A binder for this site has to cover exposed aromatic and aliphatic side chains while accommodating the lysines and acidic residues scattered among them, across a surface made of helix, strands and loops. The target is a phage ABA sandwich domain-containing protein, possibly one domain of it, and the starting design is a 63-residue minibinder. All structures here are computed models, and every outcome is a prediction drawn from them rather than a measurement.

Target sequence: MSNIEKAKEMWKQGPIEINAVDKKGELLKQYDSVVAHDGCEWRVGCVVYSAIDDNFVAHFEDSWISFDSLNEVEKLNDVIARELLGWEKVETHWGKDGKAFHDMPIEKFDAINYAAIILDKLHEDGRDVSVKNEDGDWQVNIDDNDYIVEETFGIAVCVAAINAVRGN

Starting binder: MKLLARVKFIASNGEEFIAYRYDDNGSIIVPYPLNISEEDKKKFDKILDEVAEGKYSEKTTIR

Predicted starting complex, target first:
């Protein structure tokens, strides 16, 4: 039986440390956005308490990575910032060429909520980007890659960008 | 472990949250909304209870 009341209590604790580390050995928190490869493509998901597993998982729309395997995931914000945007961590801020961005403390950048910056960077890099909404799904295509289809715009953009930068 | 329902809640501030129910006893995985109004949190808590009870069976959007 699902314990919905326990799950609500766990969910309401917010971004607590979950006693697990990511692929780089860094501590994970509930609600960290994460990246993993599912064998076919890179996917974007979220660390969250699962009533199904009665433990924390990395949840991806139609699948999840169990607590014991969380060291397979990477932090989405770091992947996007470093690999797409060319940013680096400068003390407490994101930055570039050793200079911190005044308006971008590390905790402020949440890639799912910054799709416009991601799309602008793809355009600046000369990539062909197509975005449309059809039947309630966001469809994002970059260059000759396959369409990414997601219900959430920010996730669609992030998944498409990661698959473009890293390949499948 | 088949996905049976995906329920999107649109809070009054426009933020979207999704509750999922799977076929193994109606279990749910959701990111809980922490920075929305208490009124919207109460709505979302009710939605979670309804999803757990099996009320929704397809993609659903609630505002």
């Amino acid at each position: 039986m699902s314990n919905i009341e326990k799950a609500k209590e766990m969910w309401k604790q917010g971004p607590i440390e979950i006693n697990a580390v990511d692929k780089k050995g860094e501590l994970l928190k509930q609600y960290d956005s994460v990246v993993a490869h599912d064998g076919c493509e890179w996917r974007v998901g979220c660390v969250v308490y699962s009533a199904i597993d009665d433990n924390f998982v990395a949840h991806f729309e139609d699948s999840w990575i169990s607590f014991d395997s969380l060291n397979e995931v990477e932090k989405l914000n770091d992947v996007i910032a470093r690999e797409l945007l060319g940013w680096e961590k400068v003390e407490t801020h994101w930055g570039k060429d050793g200079k911190a961005f005044h308006d971008m403390p590390i905790e402020k950048f949440d890639a799912i909520n910054y799709a416009a910056i991601i799309l602008d960077k793809l355009h600046e890099d000369g990539r062909d980007v197509s975005v449309k909404n059809e039947d309630g799904d966001w469809q994002v295509n970059i260059d000759d890659n396959d369409y990414i289809v997601e219900e959430t715009f920010g996730i669609a953009v992030c998944v498409a960008a990661i698959n473009a930068v890293r390949g499948n | 472990m088949k996905l049976l329902a995906r329920v999107k809640f649109i809070a009054s501030n426009g933020e979207e949250f999704i509750a999922y129910r799977y076929d193994d006893n109606g279990s749910i995985i959701v990111p809980y909304p922490l920075n929305i109004s208490e009124e919207d949190k109460k709505k979302f808590d009710k939605i979670l209870d309804e999803v757990a009870e099996g009320k929704y069976s397809e993609k659903t959007t609630i505002r």

Each candidate changes the binder and is compared with the baseline, the best design so far.

## Candidate 1: Y20F and Y32M

Binder Y20, on the second strand, rests against target H59 and E61. Loop residue Y32 lies against target W11 and K12, its backbone hydrogen-bonded to target Y31. The candidate underperforms badly in silico, with no reliable placement on the target. Losing a hydroxyl at 20 and a ring at 32 together leaves the cause unresolved.

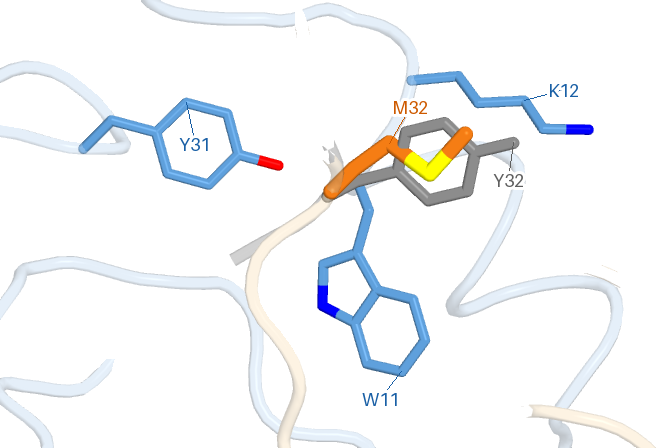
Y32M is overlaid on the baseline pose near target W11, K12 and Y31, with the old side chain gray, the new one orange and target residues blue. Only one of the repeated predictions is pictured each time, with dashes for its possible hydrogen bonds; only those that persist from model to model count as bonds in the text.

## Candidate 2: Y32D

This change replaces only the tyrosine beside target W11 and K12. It is predicted to be harmful. D32 finds no lasting partner and the binder shifts, gaining contacts elsewhere but losing those from Y20 and Y22 to target E61. A short carboxylate probably cannot replace a ring's broad packing surface.

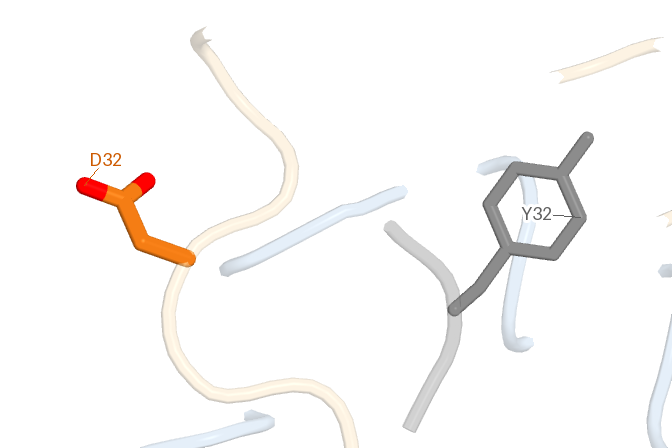
Y32D is shown with the old binder overlaid on the new pose and no target residue close enough to draw.

## Candidate 3: A11D

Binder A11, on the first strand, has no persistent target contact. The change is predicted to be harmless. Aspartate also stays clear of the target, which likely explains why the charge is tolerated.

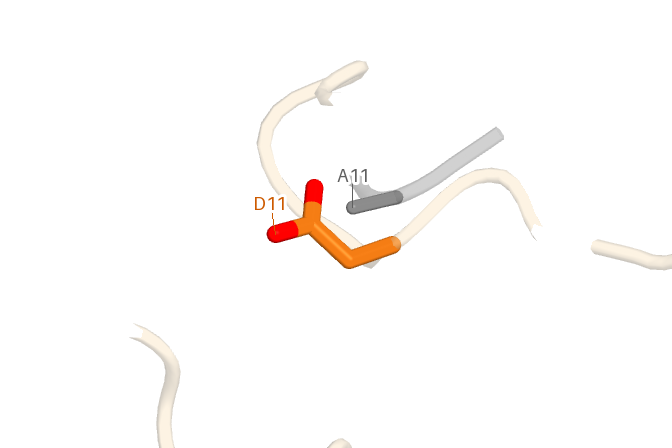
A11D is shown with no target residue close enough to draw.

## Candidate 4: P31L

Binder P31, on the third strand, touches target Y31. Leucine underperforms in silico. It reaches further, to target C46 and V48, but binder R6, Y22 and K59 each lose an interaction. The extra local packing may come at the expense of fit elsewhere.

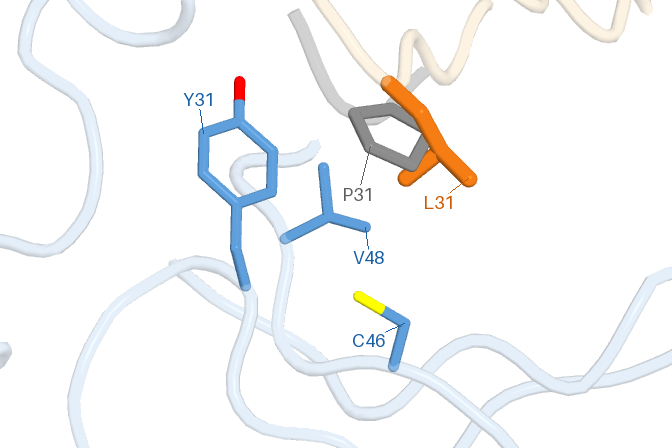
P31L is shown with target Y31, C46 and V48.

## Candidate 5: R6Q and Y32Q

Binder R6, on the first strand, forms salt bridges with target E61 and E151, while Y32 covers target W11 and K12. Together the changes are predicted to be very harmful, and no dependable pose emerges. Either could contribute, though another poor result without Y32 casts suspicion on the missing ring.

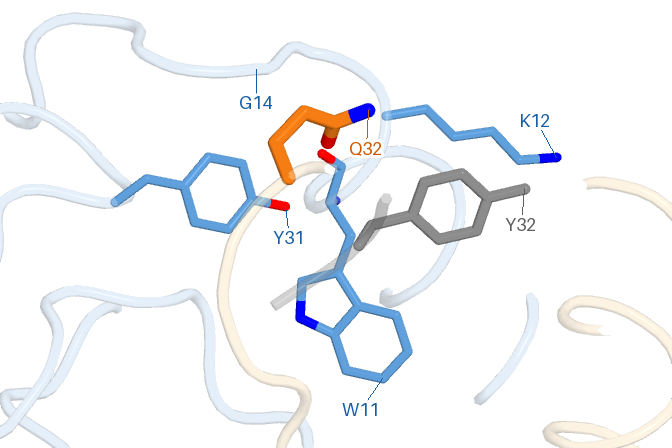
Y32Q is overlaid on the baseline pose near target W11, K12, G14 and Y31.

## Candidate 6: Y20G and D45Y

Binder Y20 contacts target H59 and E61. Helix residue D45 forms a salt bridge with target K12 and a backbone hydrogen bond involving target K8. In silico, the pair underperforms by a wide margin and leaves the pose uncertain. Glycine removes a packing surface and tyrosine removes a charge, but their effects cannot be separated.

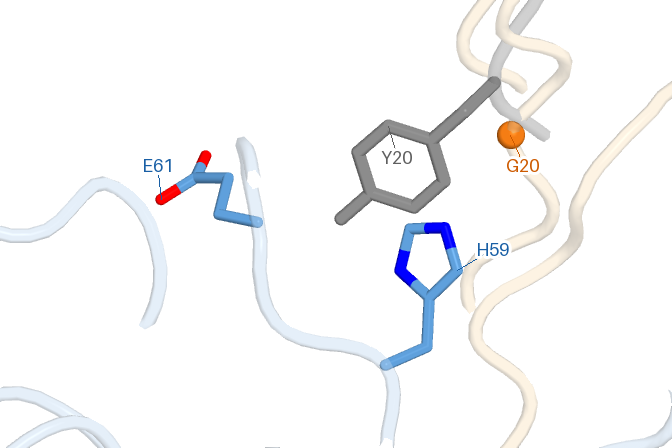
Y20G is shown with target H59 and E61.

## Candidate 7: Y22E and L48M

Binder Y22, in a loop, packs against target I52 and W64 and hydrogen-bonds to H59 and the E61 backbone. Binder L48, on the helix, meets target K8 and W11. The prediction is strongly harmful, with no convincing complex. An acid near target E61 is a plausible culprit, though methionine is not cleared.

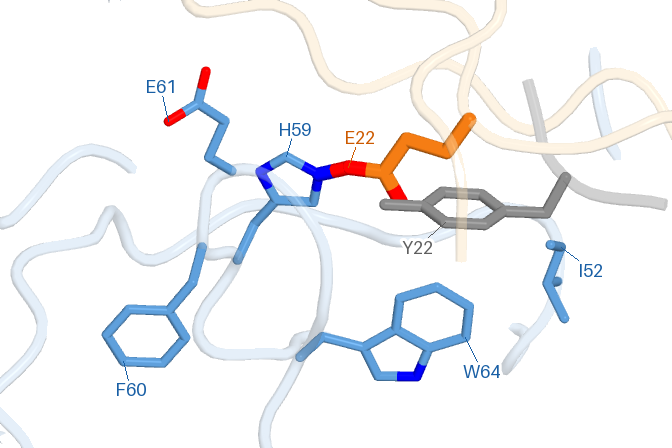
Y22E is shown with target I52, H59, F60, E61 and W64.

## Candidate 8: Y20E

Here the tyrosine against target H59 and E61 changes alone. The candidate underperforms severely in silico and cannot be placed with confidence. Glutamate probably both sacrifices ring packing and repels target E61.

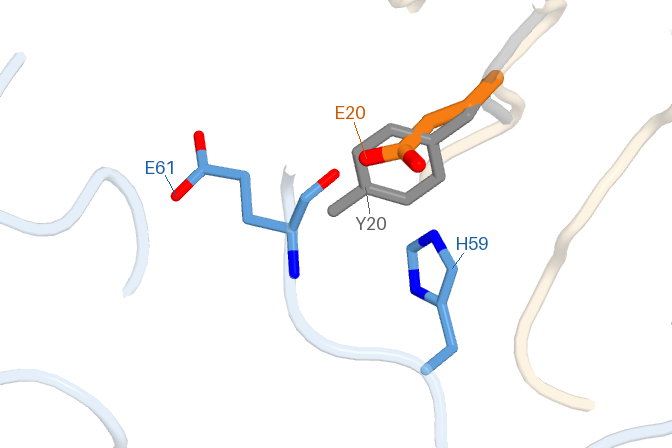
Y20E is overlaid on the baseline pose near target H59 and E61.

## Candidate 9: L34Q and D45G

Binder loop residue L34 touches target K12, G14 and Y31, and D45 pairs with that same lysine. The combination is predicted to be harmful, and its pose is unreliable. Lost nonpolar contact, a lost salt bridge or glycine's tendency to loosen helices could each be responsible.

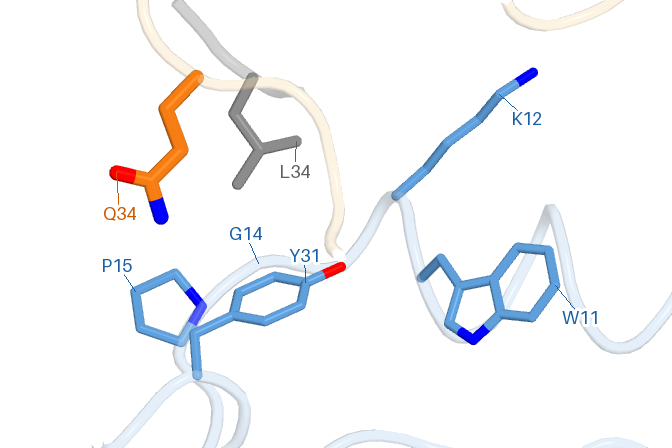
L34Q is overlaid on the baseline pose near target W11, K12, G14, P15 and Y31.

## Candidate 10: I29D and D45W

Binder I29, on the third strand, nestles among target V48, S50, I52 and H59, while D45 engages target K8 and K12. This candidate heavily underperforms in silico, yielding no trustworthy pose. Burying a carboxylate at 29 should be costly, but the accompanying tryptophan prevents firm attribution.

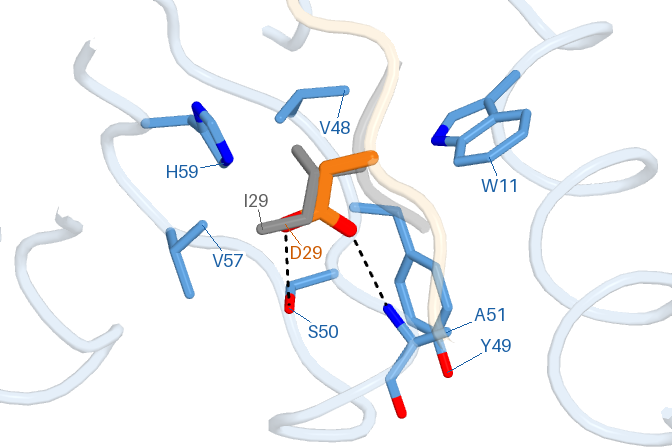
I29D is shown with target residues including V48, S50, V57 and H59.

## Candidate 11: D45L

The aspartate that engages target K8 and K12 now changes by itself. Leucine is predicted to be harmful. It contacts target W11, but the binder shifts and Y32 loses its backbone hydrogen bond to target Y31. The salt bridge may help position this side of the interface, consistent with the earlier paired changes at 45.

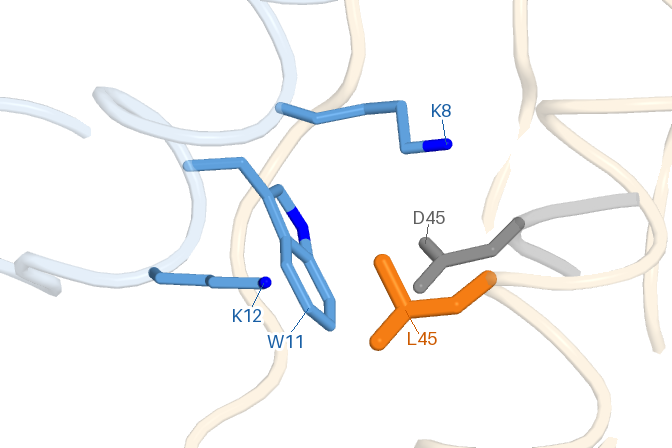
D45L is shown with target K8, W11 and K12.

## Candidate 12: S27A

Binder S27 sits in a loop against target I52. In silico, alanine performs on a par with the baseline. It only grazes target A51, and binder L34 loses contact with target G14. The serine hydroxyl appears dispensable.

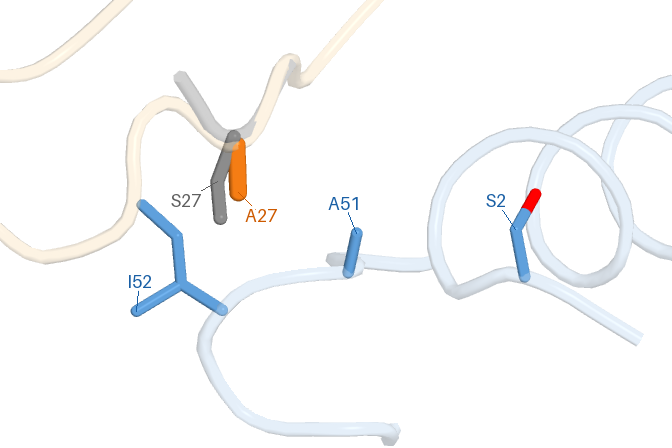
S27A is shown with target S2, A51 and I52.

## Candidate 13: S27G and P31R

Binder S27 touches target I52, and P31 touches target Y31. The pair greatly outperforms the baseline in silico, and both changes are carried forward. R31 packs against target Y31 and C46 and hydrogen-bonds to H59. G27 just brushes target I52, while binder I28 gains a backbone-to-backbone hydrogen bond with target A51. Binder K59 loses its salt bridge to target D137.

Arginine may succeed where leucine did not because its long chain ends in a hydrogen-bond donor, and glycine may let the neighboring backbone approach more closely. Neither change is tested alone, so the credit stays with the pair.

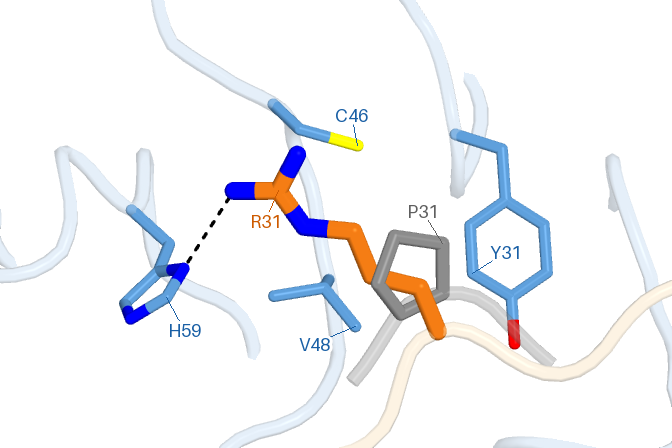
P31R is shown with target Y31, C46, V48 and H59.

## Candidate 14: L34D

In the new baseline, binder L34 lies against target G14 and P15. The change is predicted to be harmful. Aspartate holds no consistent contact, and the interactions from binder I28, V30 and R31 to target A51, W11 and C46, respectively, disappear. Nonpolar packing at 34 may steady the adjoining strand.

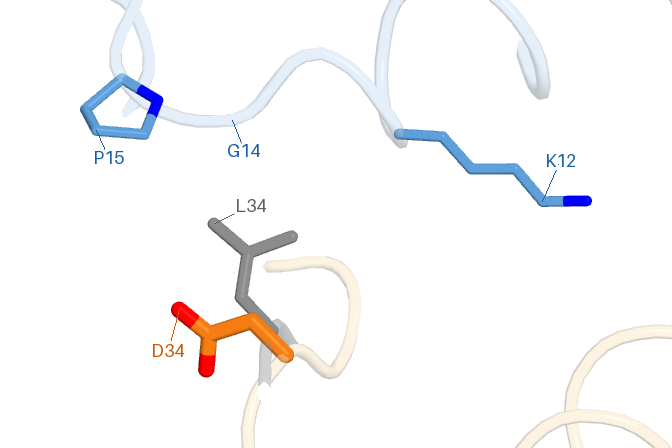
L34D is shown with target K12, G14 and P15.

## Candidate 15: L48I

Binder L48 packs against target K8 and W11. Isoleucine is predicted to be helpful and joins the baseline. It keeps the same partners, while binder R31 gains a hydrogen bond to the target H59 backbone. Different branching may subtly adjust the fit, but the local contacts do not explain the gain.

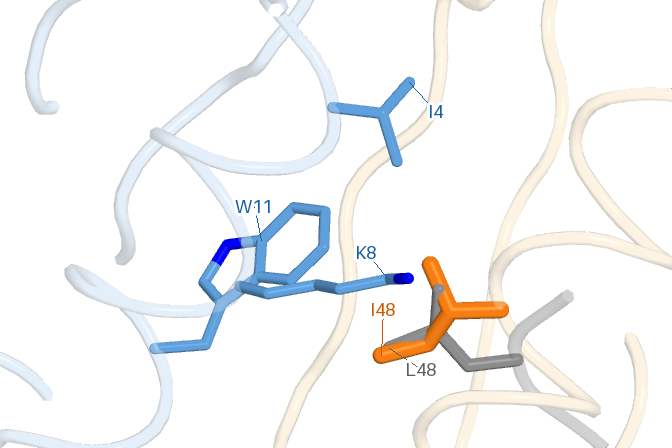
L48I is shown with target I4, K8 and W11.

## Candidate 16: R6L and Y20F

Binder R6 pairs with target E61 and E151, and Y20 rests against H59 and E61. The combination is predicted to be harmless but no improvement, so it is not kept. F20 retains the packing, L6 scarcely reaches target E61, and R31 loses its hydrogen bond to the H59 backbone. In this background, the R6 salt bridges and Y20 hydroxyl seem expendable, which points toward position 32 as the likelier problem in candidates 1 and 5.

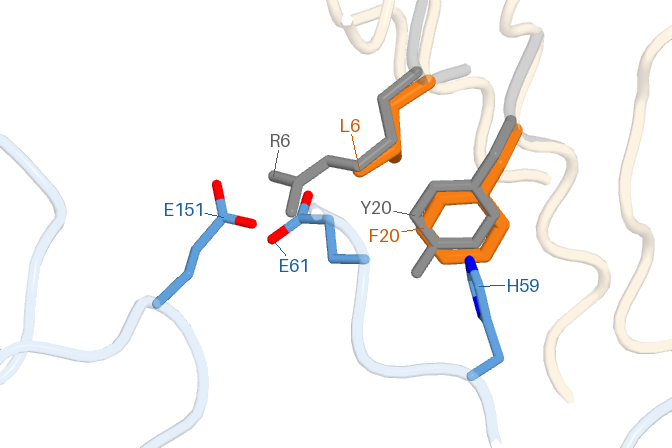
Y20F and R6L are shown with target H59, E61 and E151.

## What the target asks of a binder

The best design is candidate 15, carrying S27G, P31R and L48I. It far outperforms the start in silico, and its interface is modeled with confidence.

Final binder: MKLLARVKFIASNGEEFIAYRYDDNGGIIVRYPLNISEEDKKKFDKIIDEVAEGKYSEKTTIR

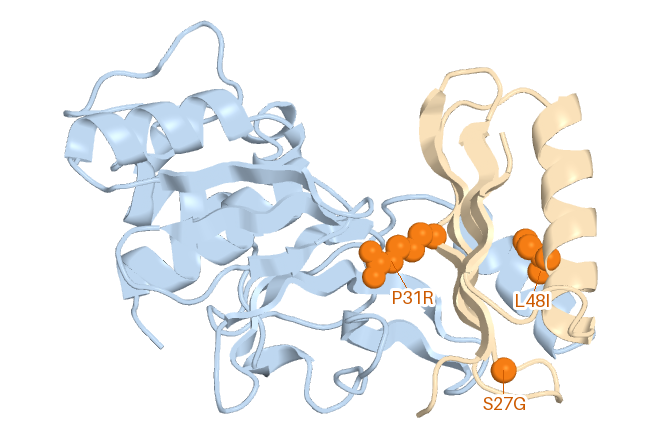
The final complex shows the target in pale blue and the binder in pale orange, with side chains that differ from the start as orange spheres.

Along the target's helix and adjoining loop, the predictions favor binder tyrosine at 32 against W11 and K12, isoleucine at 48 against K8 and W11, leucine at 34 against P15, and aspartate at 45 paired with K12. Over the target's strands, they favor an aromatic ring at binder position 20 and arginine at 31 reaching H59, accompanied by glycine at 27. Binder Y22 and I29 also look worth preserving, though each is changed only alongside another residue. Positions 6 and 11 appear more permissive.

The predictions disfavor acids at binder positions 20, 32 and 34, and probably at 22 and 29. They also disfavor leucine at 31 or 45, where added nonpolar contact comes with the loss of interactions elsewhere.